Side-chain swaps in a minibinder for an NMN adenylyltransferase/Nudix hydrolase

The target is the bifunctional NMN adenylyltransferase/Nudix hydrolase from Alphaproteobacteria.

Target sequence: MNGVSNRPALAALAVTVHDDHVLLVRRRKEPDRGLWGYPGGHVEAGETVAVAAARELAEETGVRAEPLRTLGGIDEIGHHGDGAVKHHYYLVAVQCRYLAGVPQAADDAEEAAWIPVADVLARRIEMSDYVDDLLEQVLASA

Starting binder sequence: MKSEEEQEKAVKFIANIARLFVRDPNYRGKYSLEDYLEIFLEFRERSKKRPFSVFSKGLTEEEIRRGIKEAMEELERLEQ

The predicted pose of the binder on its target:
């Protein structure tokens, strides 16, 4: 019987740039354990992608932000060693405007911090795929 | 193929990005225009296969050079 992990799931990521820094979290769990990435998670039933991005940001970091617009989507598909689909997410990145709060890691995040945009673009931190690309999209819109 | 308006938008985008580096304590005062150009050209090359990368979407070397120069000159004016 097919489980939830075999069906595509919708997730949202919050891309928040403020004072030349971007808000990232360091993952505590797989996939990408130990890598910096955007706060985010599942879009819940009845919730828009924009609301989900802001909600997940607040849950994982304590930061409140206003969602502004979507930046695009990415299929993120993982497989077991035998080739069977392990998970499939459609990740929608949402540009957010910082409103309030000091980042403090919560939920399954190990760390939460404002990271200099220059450090992300220069790849001076260990980060998940597309972190620098999505940041570029936000900066191009400014 | 680009209009002058499109070229100026590209230069402005690069200048905005370069400003983030030239004012950052880890970079400020440590790199020449040519050093920054080499770095930004590497960003462009590395990003060619990435769906969201702006650096791979037709930014010319000349646009990149102009944007970096603008950011560096702006900083020099502020430090006077």
């Amino acid at each position: 019987m097919n489980g939830v992990s075999n069906r595509p799931a919708l997730a949202a990521l919050a891309v928040t740039v403020h004072d030349d820094h971007v808000l990232l979290v360091r993952r505590r769990k797989e996939p990408d354990r130990g890598l910096w990435g955007y706060p985010g998670g599942h879009v819940e039933a009845g919730e828009t992608v924009a609301v989900a991005a802001a909600r997940e940001l607040a849950e994982e970091t304590g930061v409140r932000a206003e969602p502004l617009r979507t930046l695009g989507g990415i299929d993120e598909i993982g497989h077991h060693g035998d080739g069977a689909v392990k998970h499939h997410y459609y990740l929608v990145a949402v540009q957010c405007r910082y409103l309030a709060g000091v980042p403090q890691a919560a939920d399954d995040a190990e760390e939460a911090a404002w990271i200099p945009v220059a450090d992300v673009l220069a790849r001076r931190i260990e980060m998940s795929d597309y972190v620098d690309d999505l940041l570029e999209q936000v900066l191009a819109s400014a | 193929m680009k209009s002058e308006e499109e070229q100026e938008k590209a230069v402005k985008f690069i200048a905005n990005i370069a400003r983030l580096f030239v004012r950052d304590p880890n970079y400020r005062g440590k790199y020449s225009l040519e050093d920054y150009l080499e770095i930004f050209l590497e960003f462009r090359e590395r990003s060619k296969k990435r769906p969201f990368s702006v650096f791979s979407k037709g930014l010319t070397e000349e646009e990149i050079r102009r944007g970096i120069k603008e950011a560096m000159e702006e900083l020099e004016r502020l430090e006077q």

All structures and binding effects described here are computed predictions, and none has been measured.

(1) The swap R46Q, in binder helix 2, is predicted to be deleterious relative to the start. The arginine hydrogen-bonds to the backbone of target L121 and lies against target R123 despite their like charges. Glutamine removes that repulsion but yields no reliable pose, so arginine's reach may outweigh the cost of its charge.

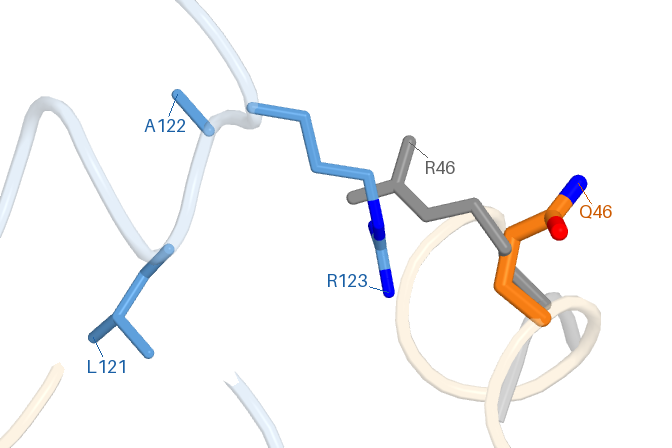
R46Q near target L121, A122 and R123, with the old side chain gray, the new one orange and target residues blue. Only one of the repeated predictions is pictured each time, with dashes for its possible hydrogen bonds; the description keeps to bonds found in a majority of the models.

(2) With F21D, in helix 1, the binder is predicted to bind far more weakly. F21 covers a hydrophobic patch formed by target A118, L121 and A122. The aspartate candidate cannot be placed with confidence, probably because a short carboxylate is costly to bury there.

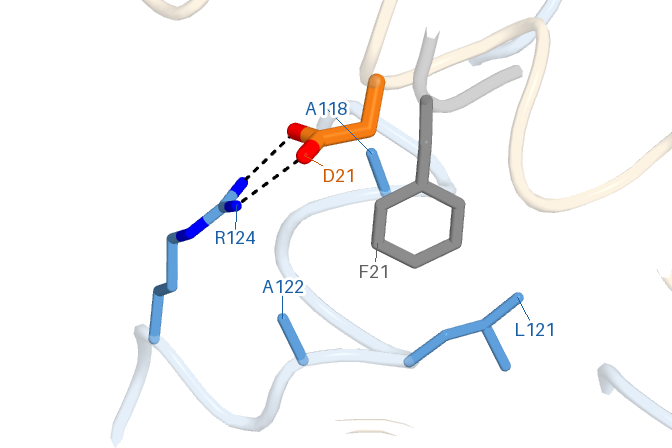
F21D with target A118, L121, A122 and R124.

(3) F21Y is also predicted to be deleterious, though less severely. Tyrosine keeps the ring that sits on the patch, yet the pose is again uncertain. The added hydroxyl may be poorly accommodated among nonpolar neighbors.

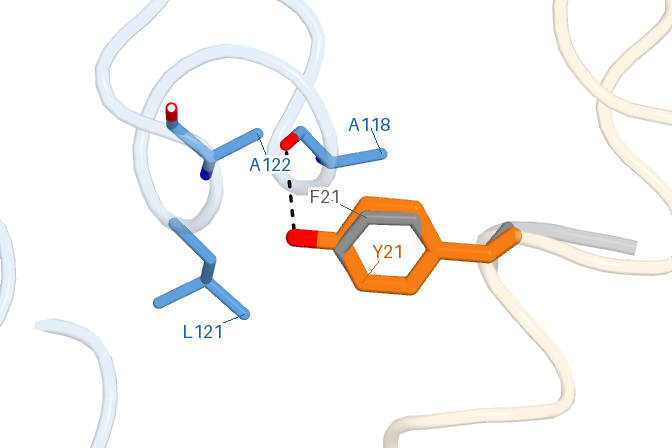
F21Y with target A118, L121 and A122.

(4) F21H is predicted to be strongly deleterious. Histidine offers a smaller, more polar ring, and no convincing complex emerges. Together, these swaps suggest that position 21 needs both bulk and a fully nonpolar side chain.

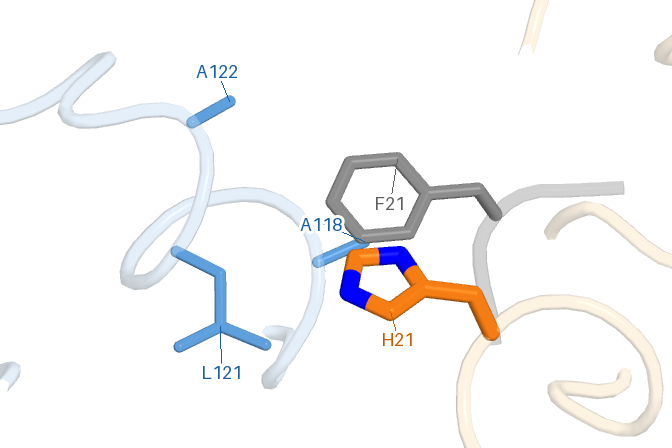
F21H beside target A118, L121 and A122.

(5) R50K, in the loop after helix 2, is predicted to be neutral. Lysine still rests on target D133, but the salt bridge moves from there to target D132. Elsewhere, binder Y31 and S47 gain hydrogen bonds while binder I17 leaves target L121. Either positive side chain seems to suit this acidic patch, and R50 stays.

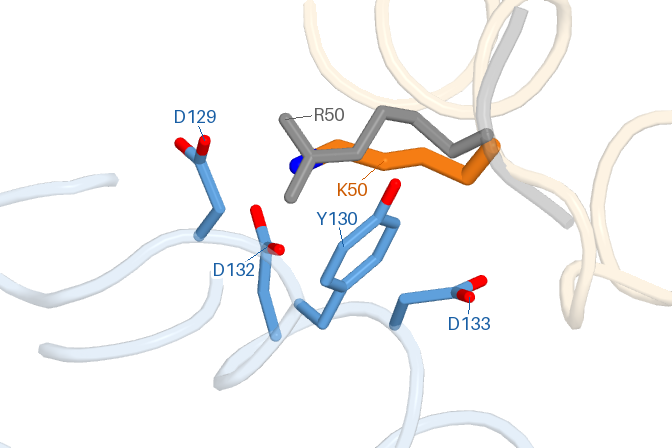
R50K with target D129, Y130, D132 and D133.

(6) The Y27H candidate is predicted to bind more weakly. Y27, in the loop after helix 1, leans on target A118. Histidine may cover that methyl group less well, though there is no dependable pose to check. The start remains the best design so far.

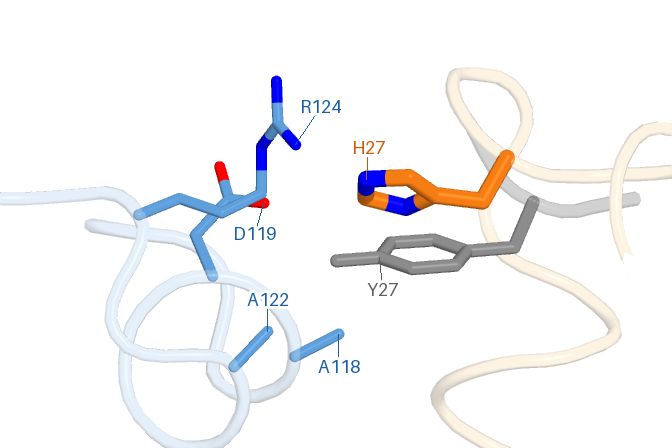
Y27H with target A118, D119, A122 and R124.

(7) S47K, in helix 2, is predicted to be strongly beneficial. Serine has no lasting contact, whereas lysine forms salt bridges with target D132, D133 and E136, which apparently outweigh the nearby positive charge of target R123. Binder R50 also gains a bridge to target D129, and binder N16 a hydrogen bond to the backbone of target L139, although binder R46 loses its backbone bond. This becomes the best design so far.

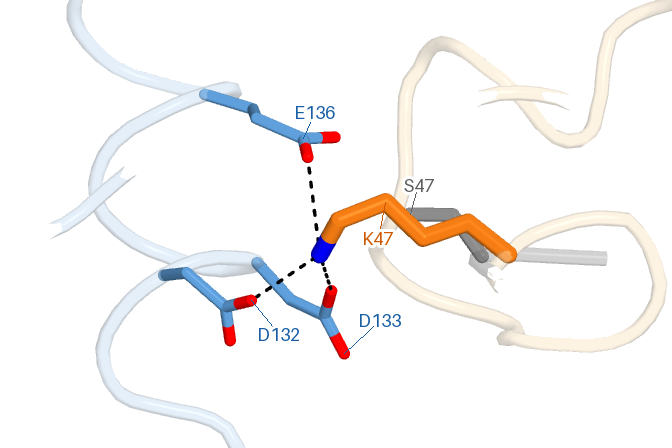
S47K with target D132, D133 and E136.

(8) Pairing K47R with the loop swap F55Y is predicted to be deleterious. Arginine keeps the bridges to target D132 and E136 but trades target D133 for a hydrogen bond to the backbone of target L121. Tyrosine touches target E136 as phenylalanine does, while binder N16 and V54 lose hydrogen bonds. Those losses may explain the result, but neither swap can be blamed alone.

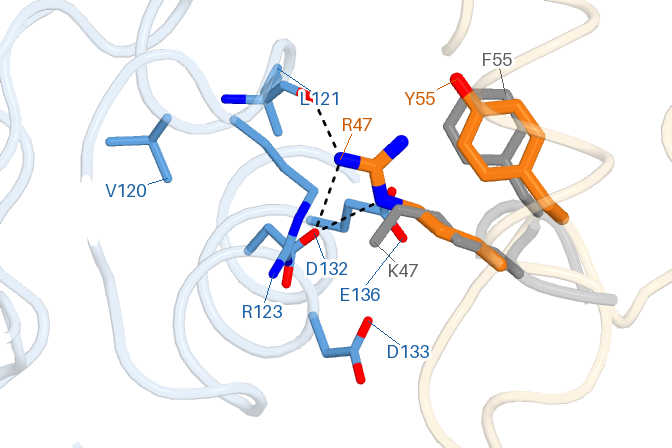
K47R and F55Y with target V120, L121, R123, D132, D133 and E136.

(9) With F13I, in helix 1, the binder is predicted to bind much more tightly. Phenylalanine spans target E136, L139 and A140, while isoleucine touches only A140. Binder F52 regains target D133, and binder I17 loses target L121. The contacts do not explain so large a gain, though a compact side chain may fit more easily. I13 joins K47 in the best design so far.

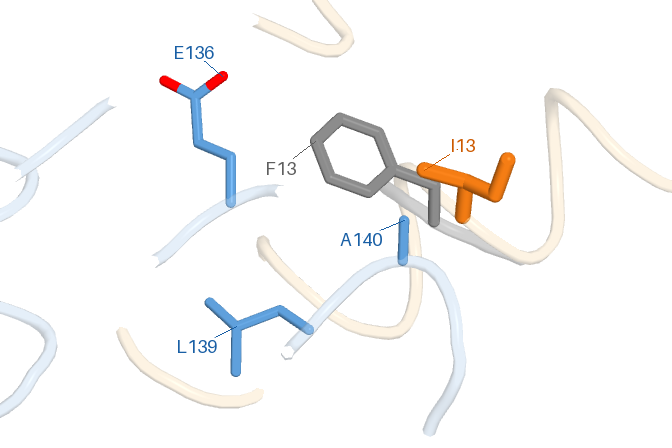
F13I with target E136, L139 and A140.

(10) The loop swap S53K is predicted to be strongly deleterious. Serine hydrogen-bonds to target E136, and with lysine the binder finds no well-defined position. A short hydroxyl at the right distance seems to matter more here than complementary charge.

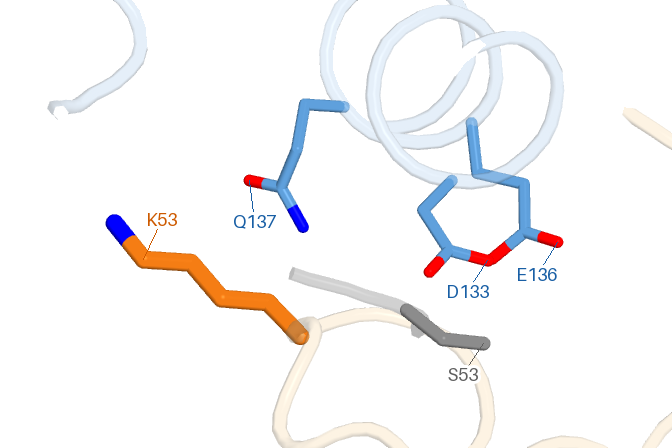
S53K laid onto the earlier design's pose, with target D133, E136 and Q137.

(11) A candidate combining R50Q and F52A is predicted to bind far more weakly. Glutamine gives up the salt bridges to target D129 and D133. Alanine touches only target Q137, losing the backbone hydrogen bond to it and the ring's contacts with target G72, I74, Y130, D133 and L134. Helix 1 also sheds contacts. Charge and bulk disappear together, so their effects cannot be separated.

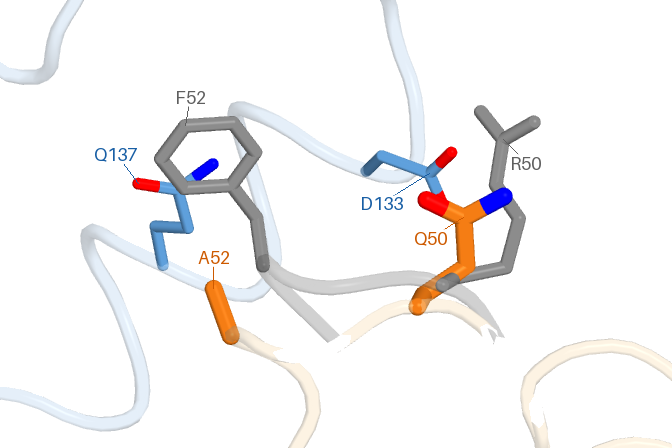
R50Q and F52A with target D133 and Q137, the old binder laid onto the new pose.

(12) F55L is predicted to be strongly deleterious. Leucine still lies against target E136 and even adds a backbone hydrogen bond to it, so the local contacts offer no explanation. The loop may shift unfavorably, since binder F52 leaves target Y130 and binder R50 approaches the like-charged target R123.

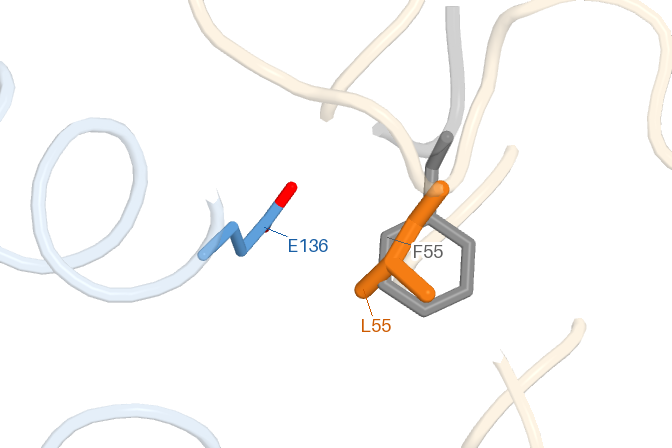
F55L beside target E136.

(13) Much weaker binding is predicted for R23S, in helix 1. The arginine forms a salt bridge with target D20, which serine only grazes. Binder R19 takes up a bridge to that aspartate but apparently cannot compensate, and binder N16 loses its bond to target L139.

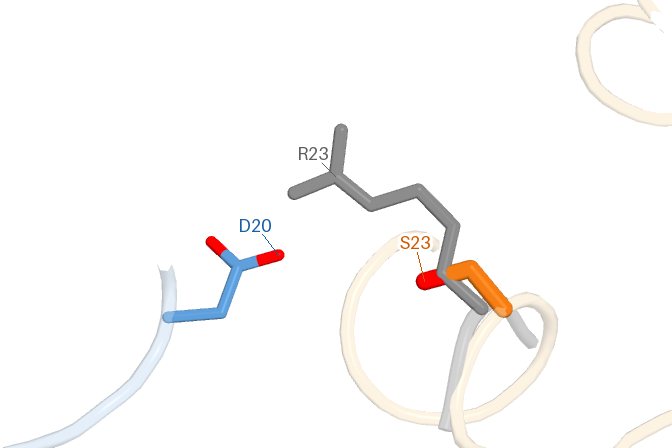
R23S beside target D20.

(14) K47I is predicted to be deleterious. Isoleucine preserves the packing against target E136 but cannot form salt bridges with the acidic cluster. New contacts from binder Y27, Y31 and I39 do not make up the difference, suggesting that lysine's charged tip is an important part of its value.

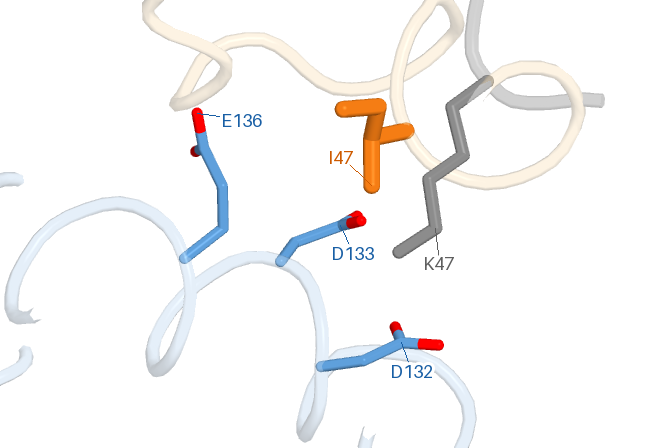
K47I with target D132, D133 and E136.

(15) S3T and F52L together are predicted to be beneficial. Neither serine nor threonine at position 3 engages the target consistently. L52 keeps the contact with target I74 and the backbone hydrogen bond to target Q137, while dropping the ring's other contacts. Its location makes F52L the likelier cause, but no candidate isolates it, and the contacts show no clear gain. Both swaps enter the best design so far.

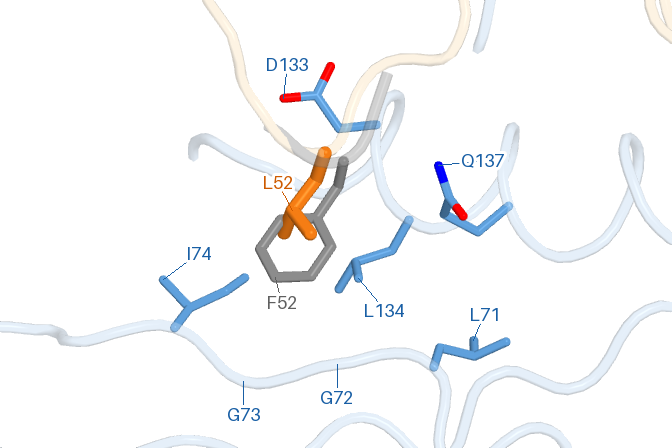
F52L with target L71, G72, G73, I74, D133, L134 and Q137.

(16) The candidate carrying K47R and V54E is predicted to bind far more weakly. This time arginine retains all of lysine's salt bridges. In the loop, E54 keeps the backbone hydrogen bond to target E136 but loses valine's packing, and binder R50 loses its bridge to target D129. A carboxylate near this acidic surface is a plausible culprit, though neither swap is tested alone.

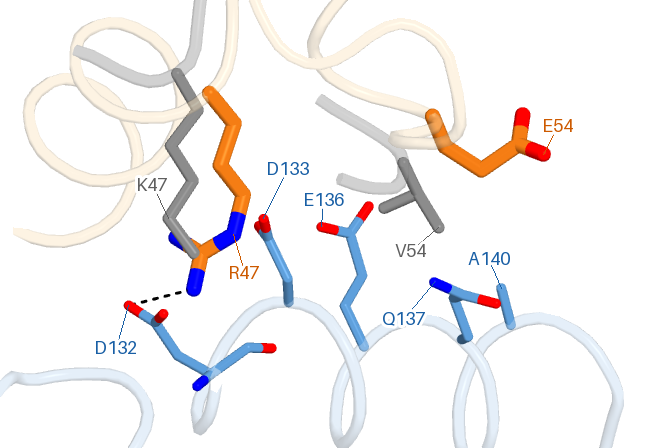
K47R and V54E with target D132, D133, E136, Q137 and A140.

(17) D24M, just after helix 1, is predicted to be strongly deleterious. Methionine removes a negative charge near target D119 and still touches target A118, but binder Y27 loses its own contact with A118. The longer side chain may crowd out the tyrosine.

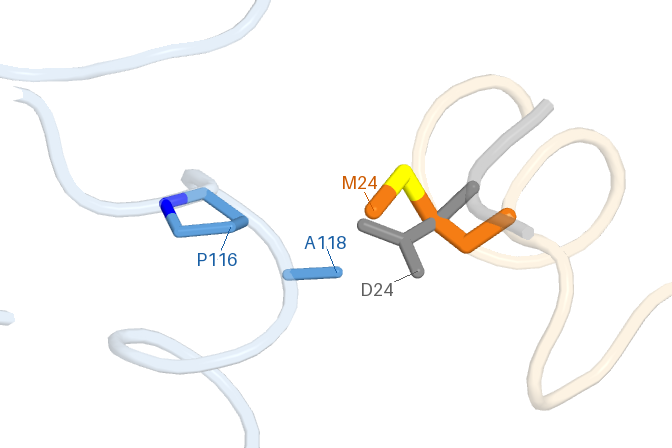
D24M with target P116 and A118.

The best design overall is candidate 15, which carries S3T, F13I, S47K and F52L and is predicted to bind much more tightly than the start.

Final binder sequence: MKTEEEQEKAVKIIANIARLFVRDPNYRGKYSLEDYLEIFLEFRERKKKRPLSVFSKGLTEEEIRRGIKEAMEELERLEQ

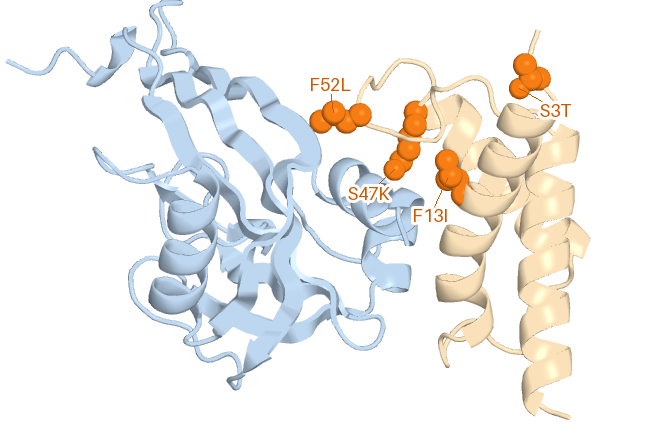
The final complex, with the target pale blue, the binder pale orange and side chains that differ from the start shown as orange spheres.

The predictions favor a binder that serves both a hydrophobic and an acidic surface. Along target V117, A118, L121, L139 and A140, the binder presents nonpolar I13, I17, L20 and F21, with Y27 alongside. Position 13 does better with isoleucine than phenylalanine, whereas position 21 prefers phenylalanine to every more polar replacement tried.

Opposite target D129, D132, D133 and E136, the predictions favor lysine at binder position 47 and a positive side chain at 50. The adjoining binder loop does best with a sizable hydrophobic residue at 52 against target I74, then serine at 53, valine at 54 and phenylalanine at 55 around target E136. The evidence for 52 and 54 comes only from paired swaps.

The predictions argue against shortening binder R23 or replacing Y27 with histidine. They also caution against judging by charge alone: adding lysine at 53 and removing the like charges of binder D24 or R46 are each predicted to weaken binding.